Target, the NodB homology domain-containing protein: MCNWKRDEVVQDDLYVCFTMDCERIRKFSPPGGPETWELSEKAIRGFTEVLLAHGLVGTFFIVPETAHRHRELFLELEEEGFELGMHLHPQSFGDMRHGEYLGAYSYEEQVEILSQAVEVWAEAFGRRPRSFRPGNYSANDSTFRALYEVGFRQGSVSAPERVMPKYRAVWAGAYPYAHHAHPNFRLIPGDLDFYEVPTTEDWDRRTWNGRSAMELRVEMAGIGDHKQTIDKRIADMIERQIPVKTIVAITHNCFDYQDPDDPKRKTLEEMAAHLKEASERFGLRLCPATIEHIHRLADGGGI
Starting binder, a 69-residue minibinder: MTEFEYKYNRILASLKGIIIALKAAGEMSPEEYREKLEEVAKEHGTEEERKAFLERYDARMEEVKKELE

Predicted starting complex, target first:
């Protein structure tokens, strides 16, 4: 019998996904969000300009109302290879009938809230979203199953080692690599057909009084910190022989990424350049990816 | 270290923080969490691995309870 060579090649790859949470303008968002829709547009356009110049792509997690505001822009960017997913803050959605964070709701309440949000998002794009990130990384043990029920099949829901019970973001001990979710327990893998791709972090460094690991969030650290996080996670995944190696960065639509002198744009450019240099140094093939791409490759769909 | 040990040792290492956060959120009692972990663990590993994990879990939980008194 001949051995199939394909399995050995898969372990050579590093999947890189840049993500942006696209919020409503600040007037209608929780703290954060762009001050104006003009700034939101500059953020989205500049982010994609930098990524495309480096041969990268990623996933937008889009609040339903923002999907309507920037419909034409997002459809244009999807043709460039970007994925359109959904982002949701229940307490700022629609008429604000939902006053809590997602993880505070029962399974049935989450299905109802998510279904309402999906309908608004789907009106903008003519189809249902399949990739999800919750506002504030808010979740409970029924959240992955609720997402699956509504039609989601992948996401970036978790921030491993985050402990923020006010937001229902309790991810201490969470499995930190890409995996299939468990339908009833958020911290470890299961066999639900929902692929979780956690935000990349350095767990040896803590932020916000120890309540979170230092995540790969473009705007919240300098390039030196981001390089350290990237290199540590690549080395860790190689040592542990993780079969689907991912780097997932996060940012928001709140910064003028079209301004060449903006320090956050410069950080984004330097992160993109570093990923190319680091992947070569560690002997991995850099694979630009969306969250959906990573799920398909994990299930063997991309061969 | 086995994949079972890696997955579940992270929970042990973070157990105090998990218990504090679940209580602060009003999400789950320590007893409910232990029952859920035991049930989920049946999906992974060998019977010997699960028994060893739960023994370590119970020992760690006793330490956590004392630290929180």
């Amino acid at each position: 019998m001949c051995n199939w060579k394909r399995d050995e090649v898969v372990q050579d790859d590093l999947y890189v996904c840049f993500t942006m949470d696209c919020e409503r303008i600040r007037k209608f968002s929780p703290p954060g969000g762009p001050e104006t829709w003009e700034l939101s547009e500059k953020a989205i356009r500049g982010f994609t300009e930098v990524l495309l110049a480096h041969g990268l792509v990623g996933t937008f997690f889009i609040v339903p109302e923002t999907a309507h505001r920037h419909r034409e822009l997002f459809l244009e960017l999807e043709e460039e290879g970007f994925e359109l997913g959904m982002h949701l803050h229940p307490q700022s959605f629609g008429d604000m009938r939902h006053g809590e964070y997602l993880g505070a709701y029962s399974y049935e309440e989450q299905v109802e809230i998510l279904s309402q949000a999906v309908e608004v998002w789907a009106e903008a794009f003519g189809r249902r979203p399949r990739s999800f990130r919750p506002g504030n990384y808010s979740a409970n043990d029924s959240t992955f199953r609720a997402l699956y029920e509504v039609g989601f099949r992948q996401g970036s829901v978790s921030a491993p080692e985050r402990v923020m019970p006010k937001y229902r973001a309790v991810w201490a001990g969470a499995y930190p690599y890409a995996h299939h979710a468990h339908p009833n327990f958020r911290l470890i893998p299961g066999d639900l057909d929902f692929y979780e791709v956690p935000t990349t972090e350095d767990w040896d460094r803590r932020t916000w009084n120890g309540r979170s690991a230092m995540e790969l969030r473009v705007e919240m650290a300098g390039i030196g910190d981001h390089k350290q996080t990237i290199d540590k996670r690549i080395a860790d995944m190689i040592e542990r022989q993780i079969p689907v190696k991912t780097i997932v960065a996060i940012t928001h639509n709140c910064f003028d990424y079209q301004d060449p002198d903006d320090p956050k744009r410069k950080t984004l450019e330097e992160m993109a350049a570093h990923l190319k240099e680091a992947s070569e140094r560690f002997g991995l093939r850099l694979c630009p990816a969306t969250i959906e791409h990573i799920h398909r490759l994990a299930d063997g769909g991309g061969i | 270290m086995t994949e079972f040990e890696y997955k579940y040792n992270r929970i042990l290492a973070s157990l105090k923080g998990i218990i504090i956060a679940l209580k602060a959120a009003g999400e789950m009692s320590p007893e409910e969490y232990r029952e859920k972990l035991e049930e989920v663990a049946k999906e992974h590993g060998t019977e010997e691995e699960r028994k060893a994990f739960l023994e370590r879990y119970d020992a760690r939980m006793e330490e956590v309870k004392k630290e929180l008194e």

The site on the target is mostly loop. One stretch runs from A172 to Y177 and another from H182 to G190, with P165 and R240 contributed by helices. It mixes greasy surface (F185, I188, P165, P189) with charge (D141, E161, R168, R186, R240). The binder meets it with helix 1, helix 2 and the loops that follow them. In the starting model, the binder's R10 forms a salt bridge with E161, its K36 forms one with D141, and several helix 2 side chains pack on F185.

Structures and outcomes alike are computed: the effect of each mutation is inferred from how a structure prediction model rates the interface, not from an experiment. Each candidate below is built on the best design so far.

### Candidate: I11R

Problem: I11 sits in helix 1 and packs on the target's F185. Hypothetically, would I11R make this binder worse at binding the target or better?

Solution: Worse, by prediction, so I11 stays. R11 hydrogen-bonds to the backbone of G173 and L187 and rests against I188, but contact with F185 is gone. So are E3's salt bridge with R240 and A25's backbone hydrogen bond to R168. A likely reason is that a charged side chain is a poor substitute for a greasy one beside F185.

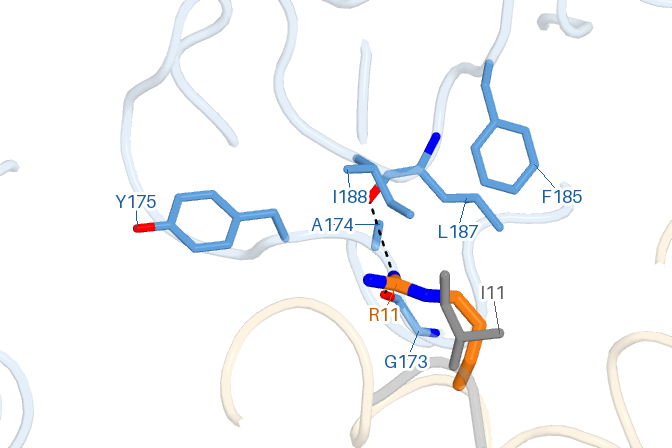
Close-up of I11R, with the old side chain in gray, the new one in orange and target residues including G173, F185, L187 and I188 in blue. These views use one predicted model apiece and draw its polar contacts as dashes; the description keeps to bonds found in a majority of the models.

### Candidate: S14A + A25S

Problem: Both positions are in helix 1. S14 hydrogen-bonds to the target's E161 and to the backbone of G173, and touches A172. A25 packs on R168 and hydrogen-bonds to it through its own backbone. Is binding impaired by S14A + A25S?

Solution: Not at all; it is predicted to be enhanced, and both mutations carry forward. A14 keeps only the contact with A172, while S25 repeats A25's contacts. On paper the interface has lost hydrogen bonds, so the contacts don't explain the gain, nor do they show which mutation matters.

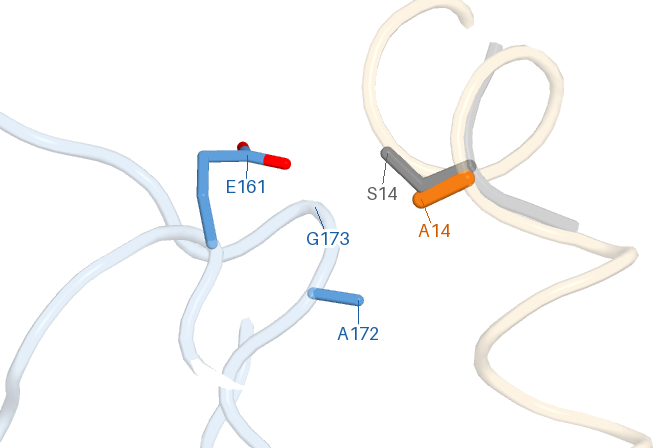
Close-up of S14A, with the target's E161, A172 and G173.

### Candidate: S25T

Problem: S25, in helix 1, packs on the target's R168 and hydrogen-bonds to it through its backbone. Is S25T expected to be affinity-enhancing or affinity-reducing?

Solution: Expected to be enhancing, so T25 joins the best design so far. T25 touches both P165 and R168, though the backbone hydrogen bond is no longer seen and A21 loses its contact with P165. Threonine's extra methyl group probably helps by offering more greasy surface to P165.

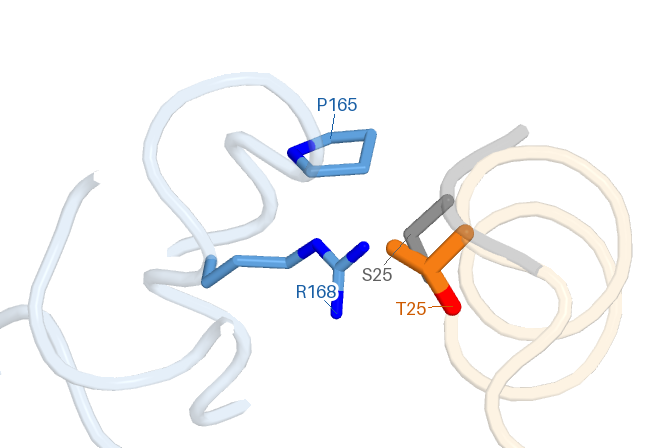
Close-up of S25T, with the target's P165 and R168.

### Candidate: V40S

Problem: V40, in helix 2, packs on the target's H182, F185 and I188. Can the V40S variant out-bind the best design so far?

Solution: No, it is predicted to fall short, and V40 stays. S40 touches only F185. Serine is smaller and more polar than valine, which plausibly leaves this greasy patch less well covered.

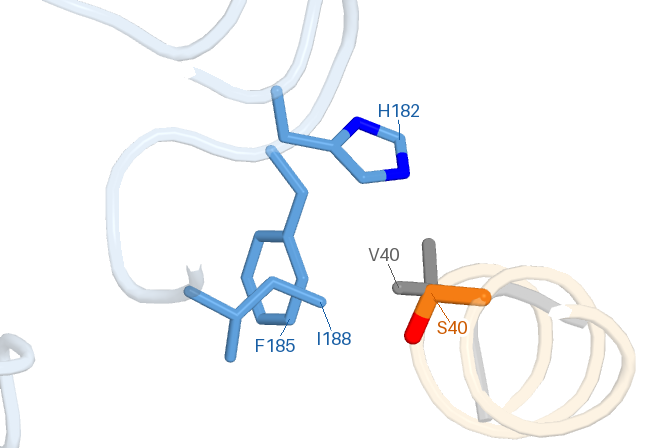
Close-up of V40S, with the target's H182, F185 and I188.

### Candidate: K7I + Y33F + H44R

Problem: K7, in helix 1, packs on the target's Y175 and P189. Y33, in helix 2, lies against F185. H44, in the loop after helix 2, only grazes I188 and P189. Would changing all three make the binder worse at binding the target or better?

Solution: Better, the model predicts, and all three carry forward. I7 keeps K7's contacts and adds I188, F33 still meets F185, and R44 hydrogen-bonds to the backbone of P189. Two small contacts disappear: Y8 with I188 and V40 with H182. Swapping lysine for a greasy side chain beside I188 and P189 may contribute, but the three effects can't be separated.

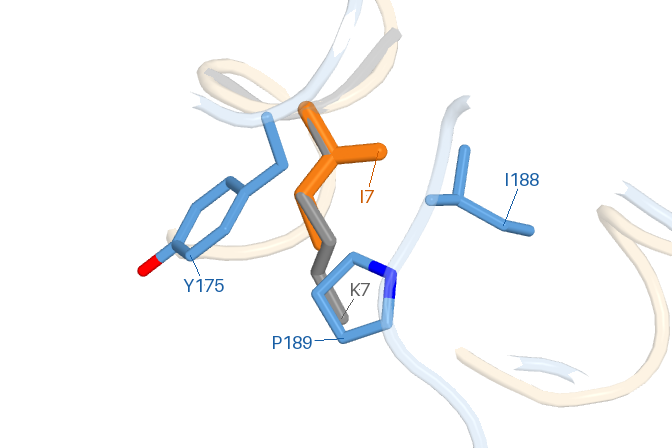
Close-up of K7I, with the target's Y175, I188 and P189.

### Candidate: R10L + I11N

Problem: R10, in helix 1, forms a salt bridge with the target's E161, hydrogen-bonds to the backbone of A174, and packs on G173 and P176. Its neighbor I11 packs on F185. Is binding impaired by R10L + I11N?

Solution: Yes, predicted to be impaired; neither mutation is kept. L10 touches G173 and Y175 but cannot pair with E161. N11 hydrogen-bonds to the backbone of G173 and loses F185. Y8 regains I188, while Y6 loses its hydrogen bond to Y177. The missing charge pair is a plausible cause, though the two mutations are not tested apart.

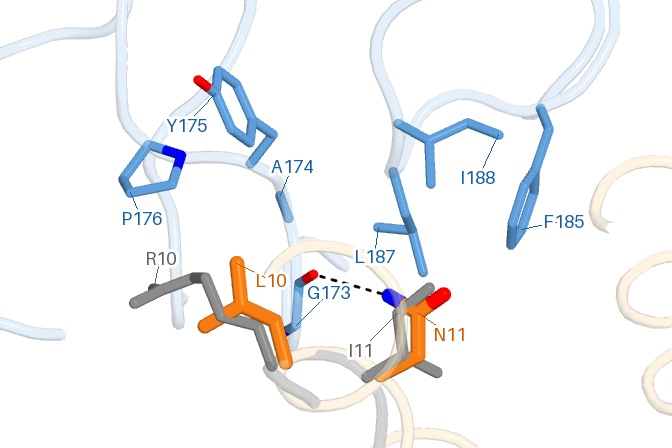
Close-up of R10L + I11N, with target residues including G173, Y175, P176, F185 and I188.

### Candidate: L37V

Problem: L37, in helix 2, packs on the target's F185. Is L37V expected to be affinity-enhancing or affinity-reducing?

Solution: Expected to be neither, so L37 stays. V37 still covers F185, although Y6's hydrogen bond to Y177 drops out. Both side chains are greasy, which probably explains why so little changes.

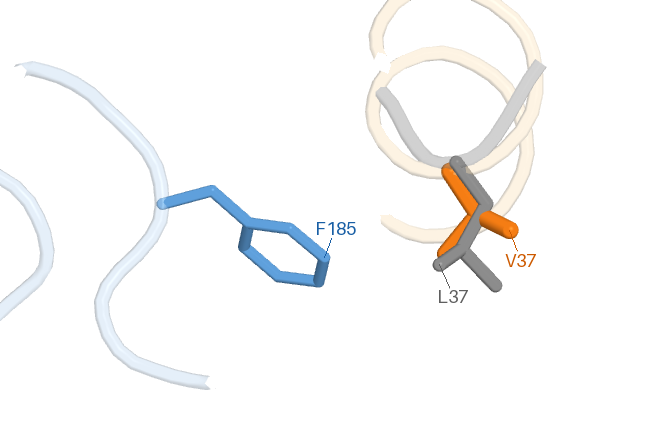
Close-up of L37V, with the target's F185.

### Candidate: E69S

Problem: E69 is the binder's last residue and has no steady contact with the target. Can the E69S variant out-bind the best design so far?

Solution: No, it is predicted to tie, and E69 stays. S69 has no steady contact either, which fits the flat result.

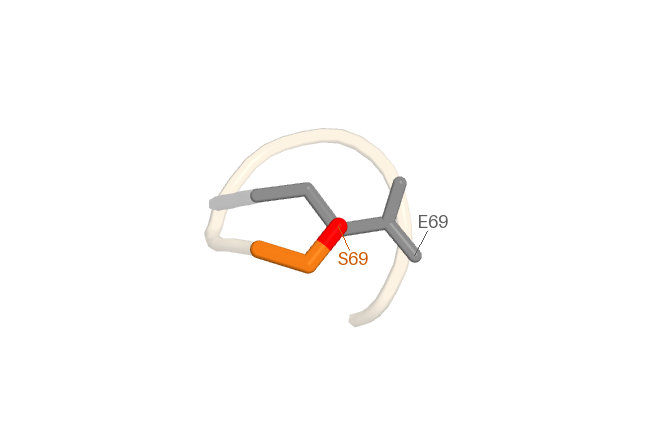
Close-up of E69S, with no target residue near enough to be drawn.

### Candidate: A21R + L37E

Problem: A21, in helix 1, packs on the target's V170; L37, in helix 2, packs on F185. Hypothetically, does A21R + L37E make binding worse or better?

Solution: Worse, by prediction, and both are dropped. R21 touches V170 and R186, putting two positive charges close together, and E27 loses its salt bridge with R186. E37 still meets F185. I18 also loses A172, and T25 loses P165. Repulsion at R186 is a likely contributor, but L37E may share the blame.

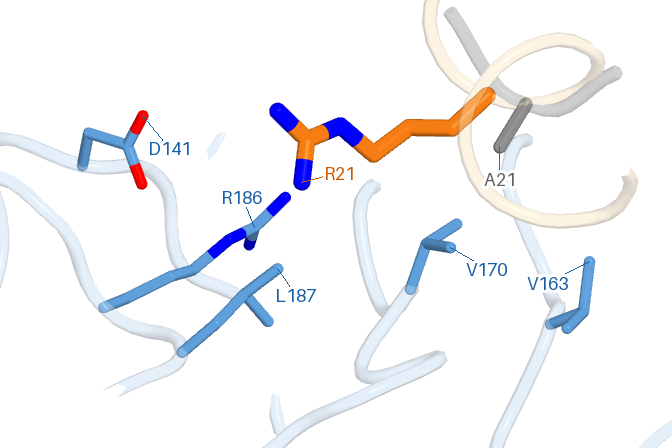
Close-up of A21R, with the target's D141, V163, V170, R186 and L187.

### Candidate: L54F

Problem: L54, in helix 3, has no steady contact with the target. Is binding impaired by L54F?

Solution: No, it is predicted to be preserved, but with no gain L54 stays. F54 makes no steady contact either, so there is little reason to expect a shift.

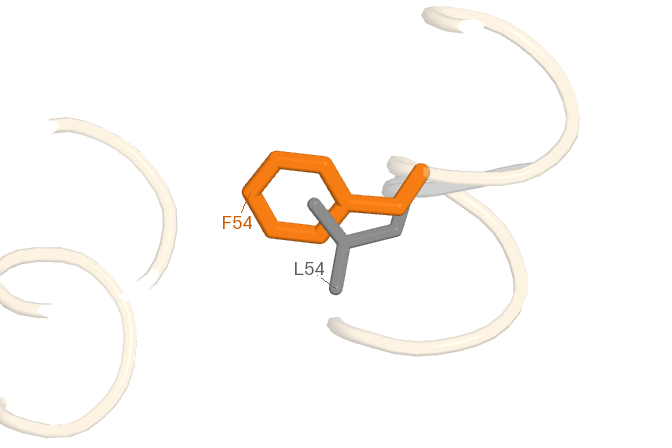
Close-up of L54F, with no target residue near enough to be drawn.

### Candidate: R10N + I11W

Problem: R10 pairs with the target's E161, hydrogen-bonds to the backbone of A174, and packs on G173 and P176. I11 sits against F185. Is R10N + I11W expected to be affinity-enhancing or affinity-reducing?

Solution: Expected to be strongly reducing, so R10 and I11 remain. W11 reaches G173, F185 and I188, but N10 only brushes G173 and P176. Y6 gains P176 and loses its hydrogen bond to Y177. Asparagine has no charge to offer E161, which may cost more than W11's added contacts return; the pair can't be untangled.

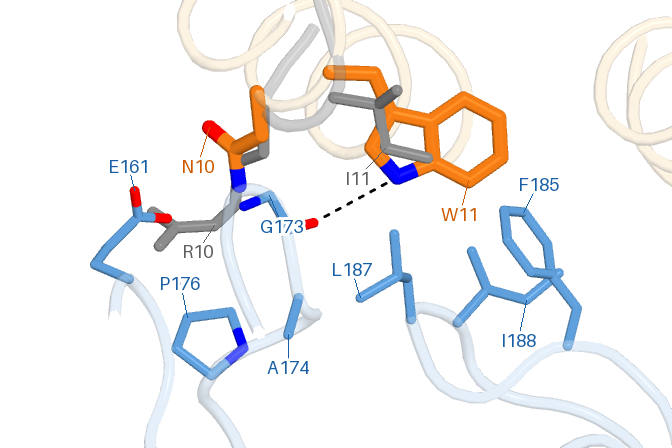
Close-up of R10N + I11W, with target residues including E161, G173, P176, F185 and I188.

### Candidate: Y6W + Y8K

Problem: Y6, in helix 1, packs on the target's Y175, Y177 and R240 and hydrogen-bonds to Y177. Y8 just grazes I188. Can the Y6W + Y8K variant out-bind the best design so far?

Solution: No, the prediction is a tie, and both tyrosines stay. W6 keeps the packing and adds P176 but loses the hydrogen bond; K8 has no steady contact. E3 gains contacts with Y175 and R240. Tryptophan is also a large aromatic, which may be why the pair holds level.

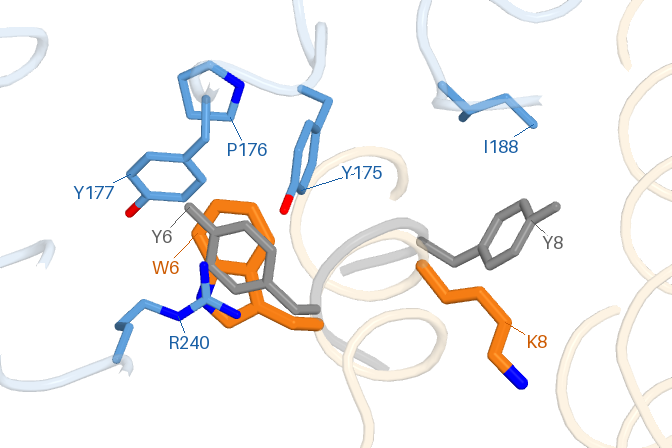
Close-up of Y6W + Y8K, with the target's Y175, P176, Y177, I188 and R240.

### Candidate: I7M + A24M + T25E

Problem: All three are in helix 1. I7 packs on the target's Y175, I188 and P189, A24 on P165, and T25 on P165 and R168. Would this trio make binding worse or better?

Solution: Worse, by prediction, and none is kept. Yet all the contacts of the three old residues survive, E25 adds a salt bridge with R168, and E3 gains contacts with Y175 and R240. The contacts don't explain the loss or point to a culprit.

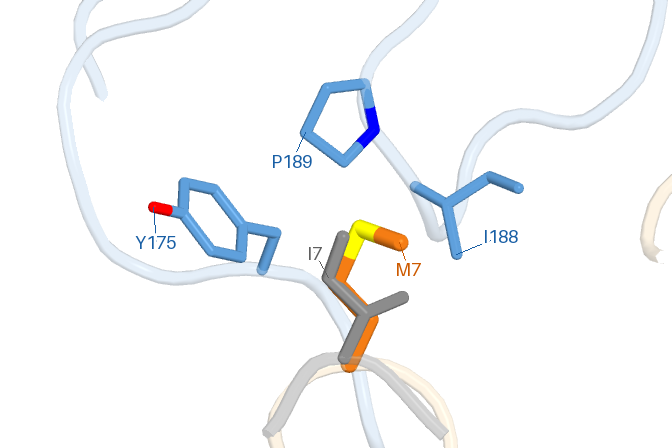
Close-up of I7M, with the target's Y175, I188 and P189.

### Candidate: Y6E + R10M + A24N

Problem: Y6 packs on the target's Y175, Y177 and R240 and hydrogen-bonds to Y177. R10 pairs with E161, hydrogen-bonds to the backbone of A174, and touches G173 and P176. A24 packs on P165. Is binding impaired by this trio?

Solution: Yes, it is predicted to be impaired, and all three are rejected. E6 barely meets R240, M10 touches Y175 and P176 without the salt bridge, and N24 still lies against P165. Y8 regains I188. Losing an aromatic and a charge pair together is the likely cause, though their shares are unknown.

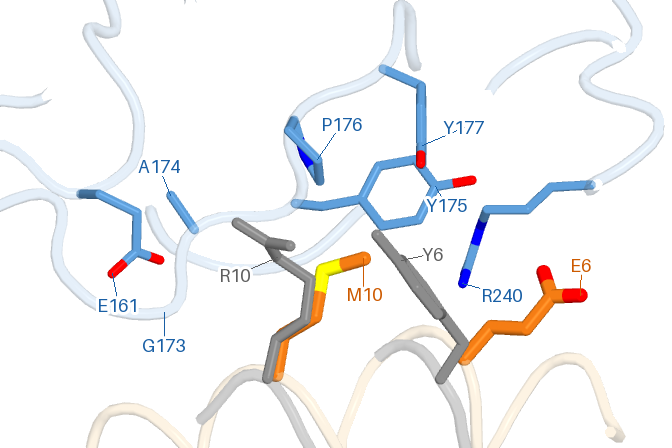
Close-up of Y6E + R10M, with target residues including E161, Y175, P176, Y177 and R240.

### The best design

The overall best is the starting binder plus K7I, S14A, A25T, Y33F and H44R. It is predicted to bind far better than the start.

Final binder: MTEFEYIYNRILAALKGIIIALKATGEMSPEEFREKLEEVAKERGTEEERKAFLERYDARMEEVKKELE

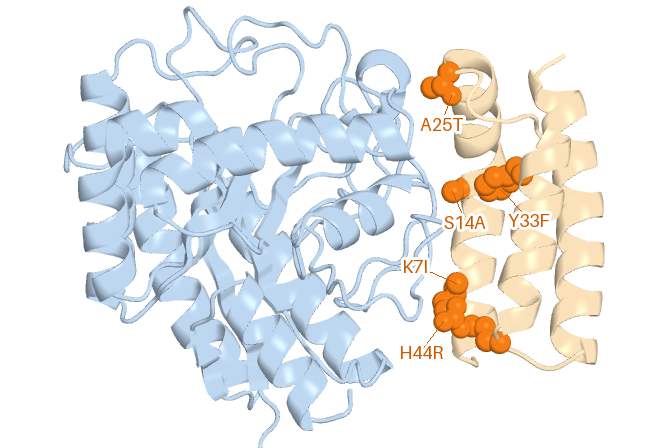
The whole final complex, target in pale blue and binder in pale orange, with the side chains that differ from the start as orange spheres.

### What this target wants from a binder

The predictions favor a greasy surface against F185 and I188. V40 has the clearest support, since serine alone is predicted to weaken binding. I11 is best left as isoleucine: arginine alone is predicted to hurt, while asparagine and tryptophan were tried only alongside changes at R10. Position 37 tolerates valine as well as leucine; glutamate there appeared only in a losing pair. At position 7, isoleucine arrived in a winning trio, so its own share is uncertain.

Keep arginine at position 10, facing E161. Leucine, asparagine and methionine all sat in losing combinations, and each gave up the salt bridge. At position 6, favor a large aromatic: tryptophan held level in a pair, while glutamate appeared in a losing trio. Threonine suits position 25, beside P165 and R168, and alanine at position 14 came in with a winning pair.

Avoid placing positive charge near R186, with the caution that A21R was never tested alone. Expect little from positions that don't reach the target, such as 54 and 69. And don't simply count contacts: the trio with T25E gained them and was still predicted to bind worse.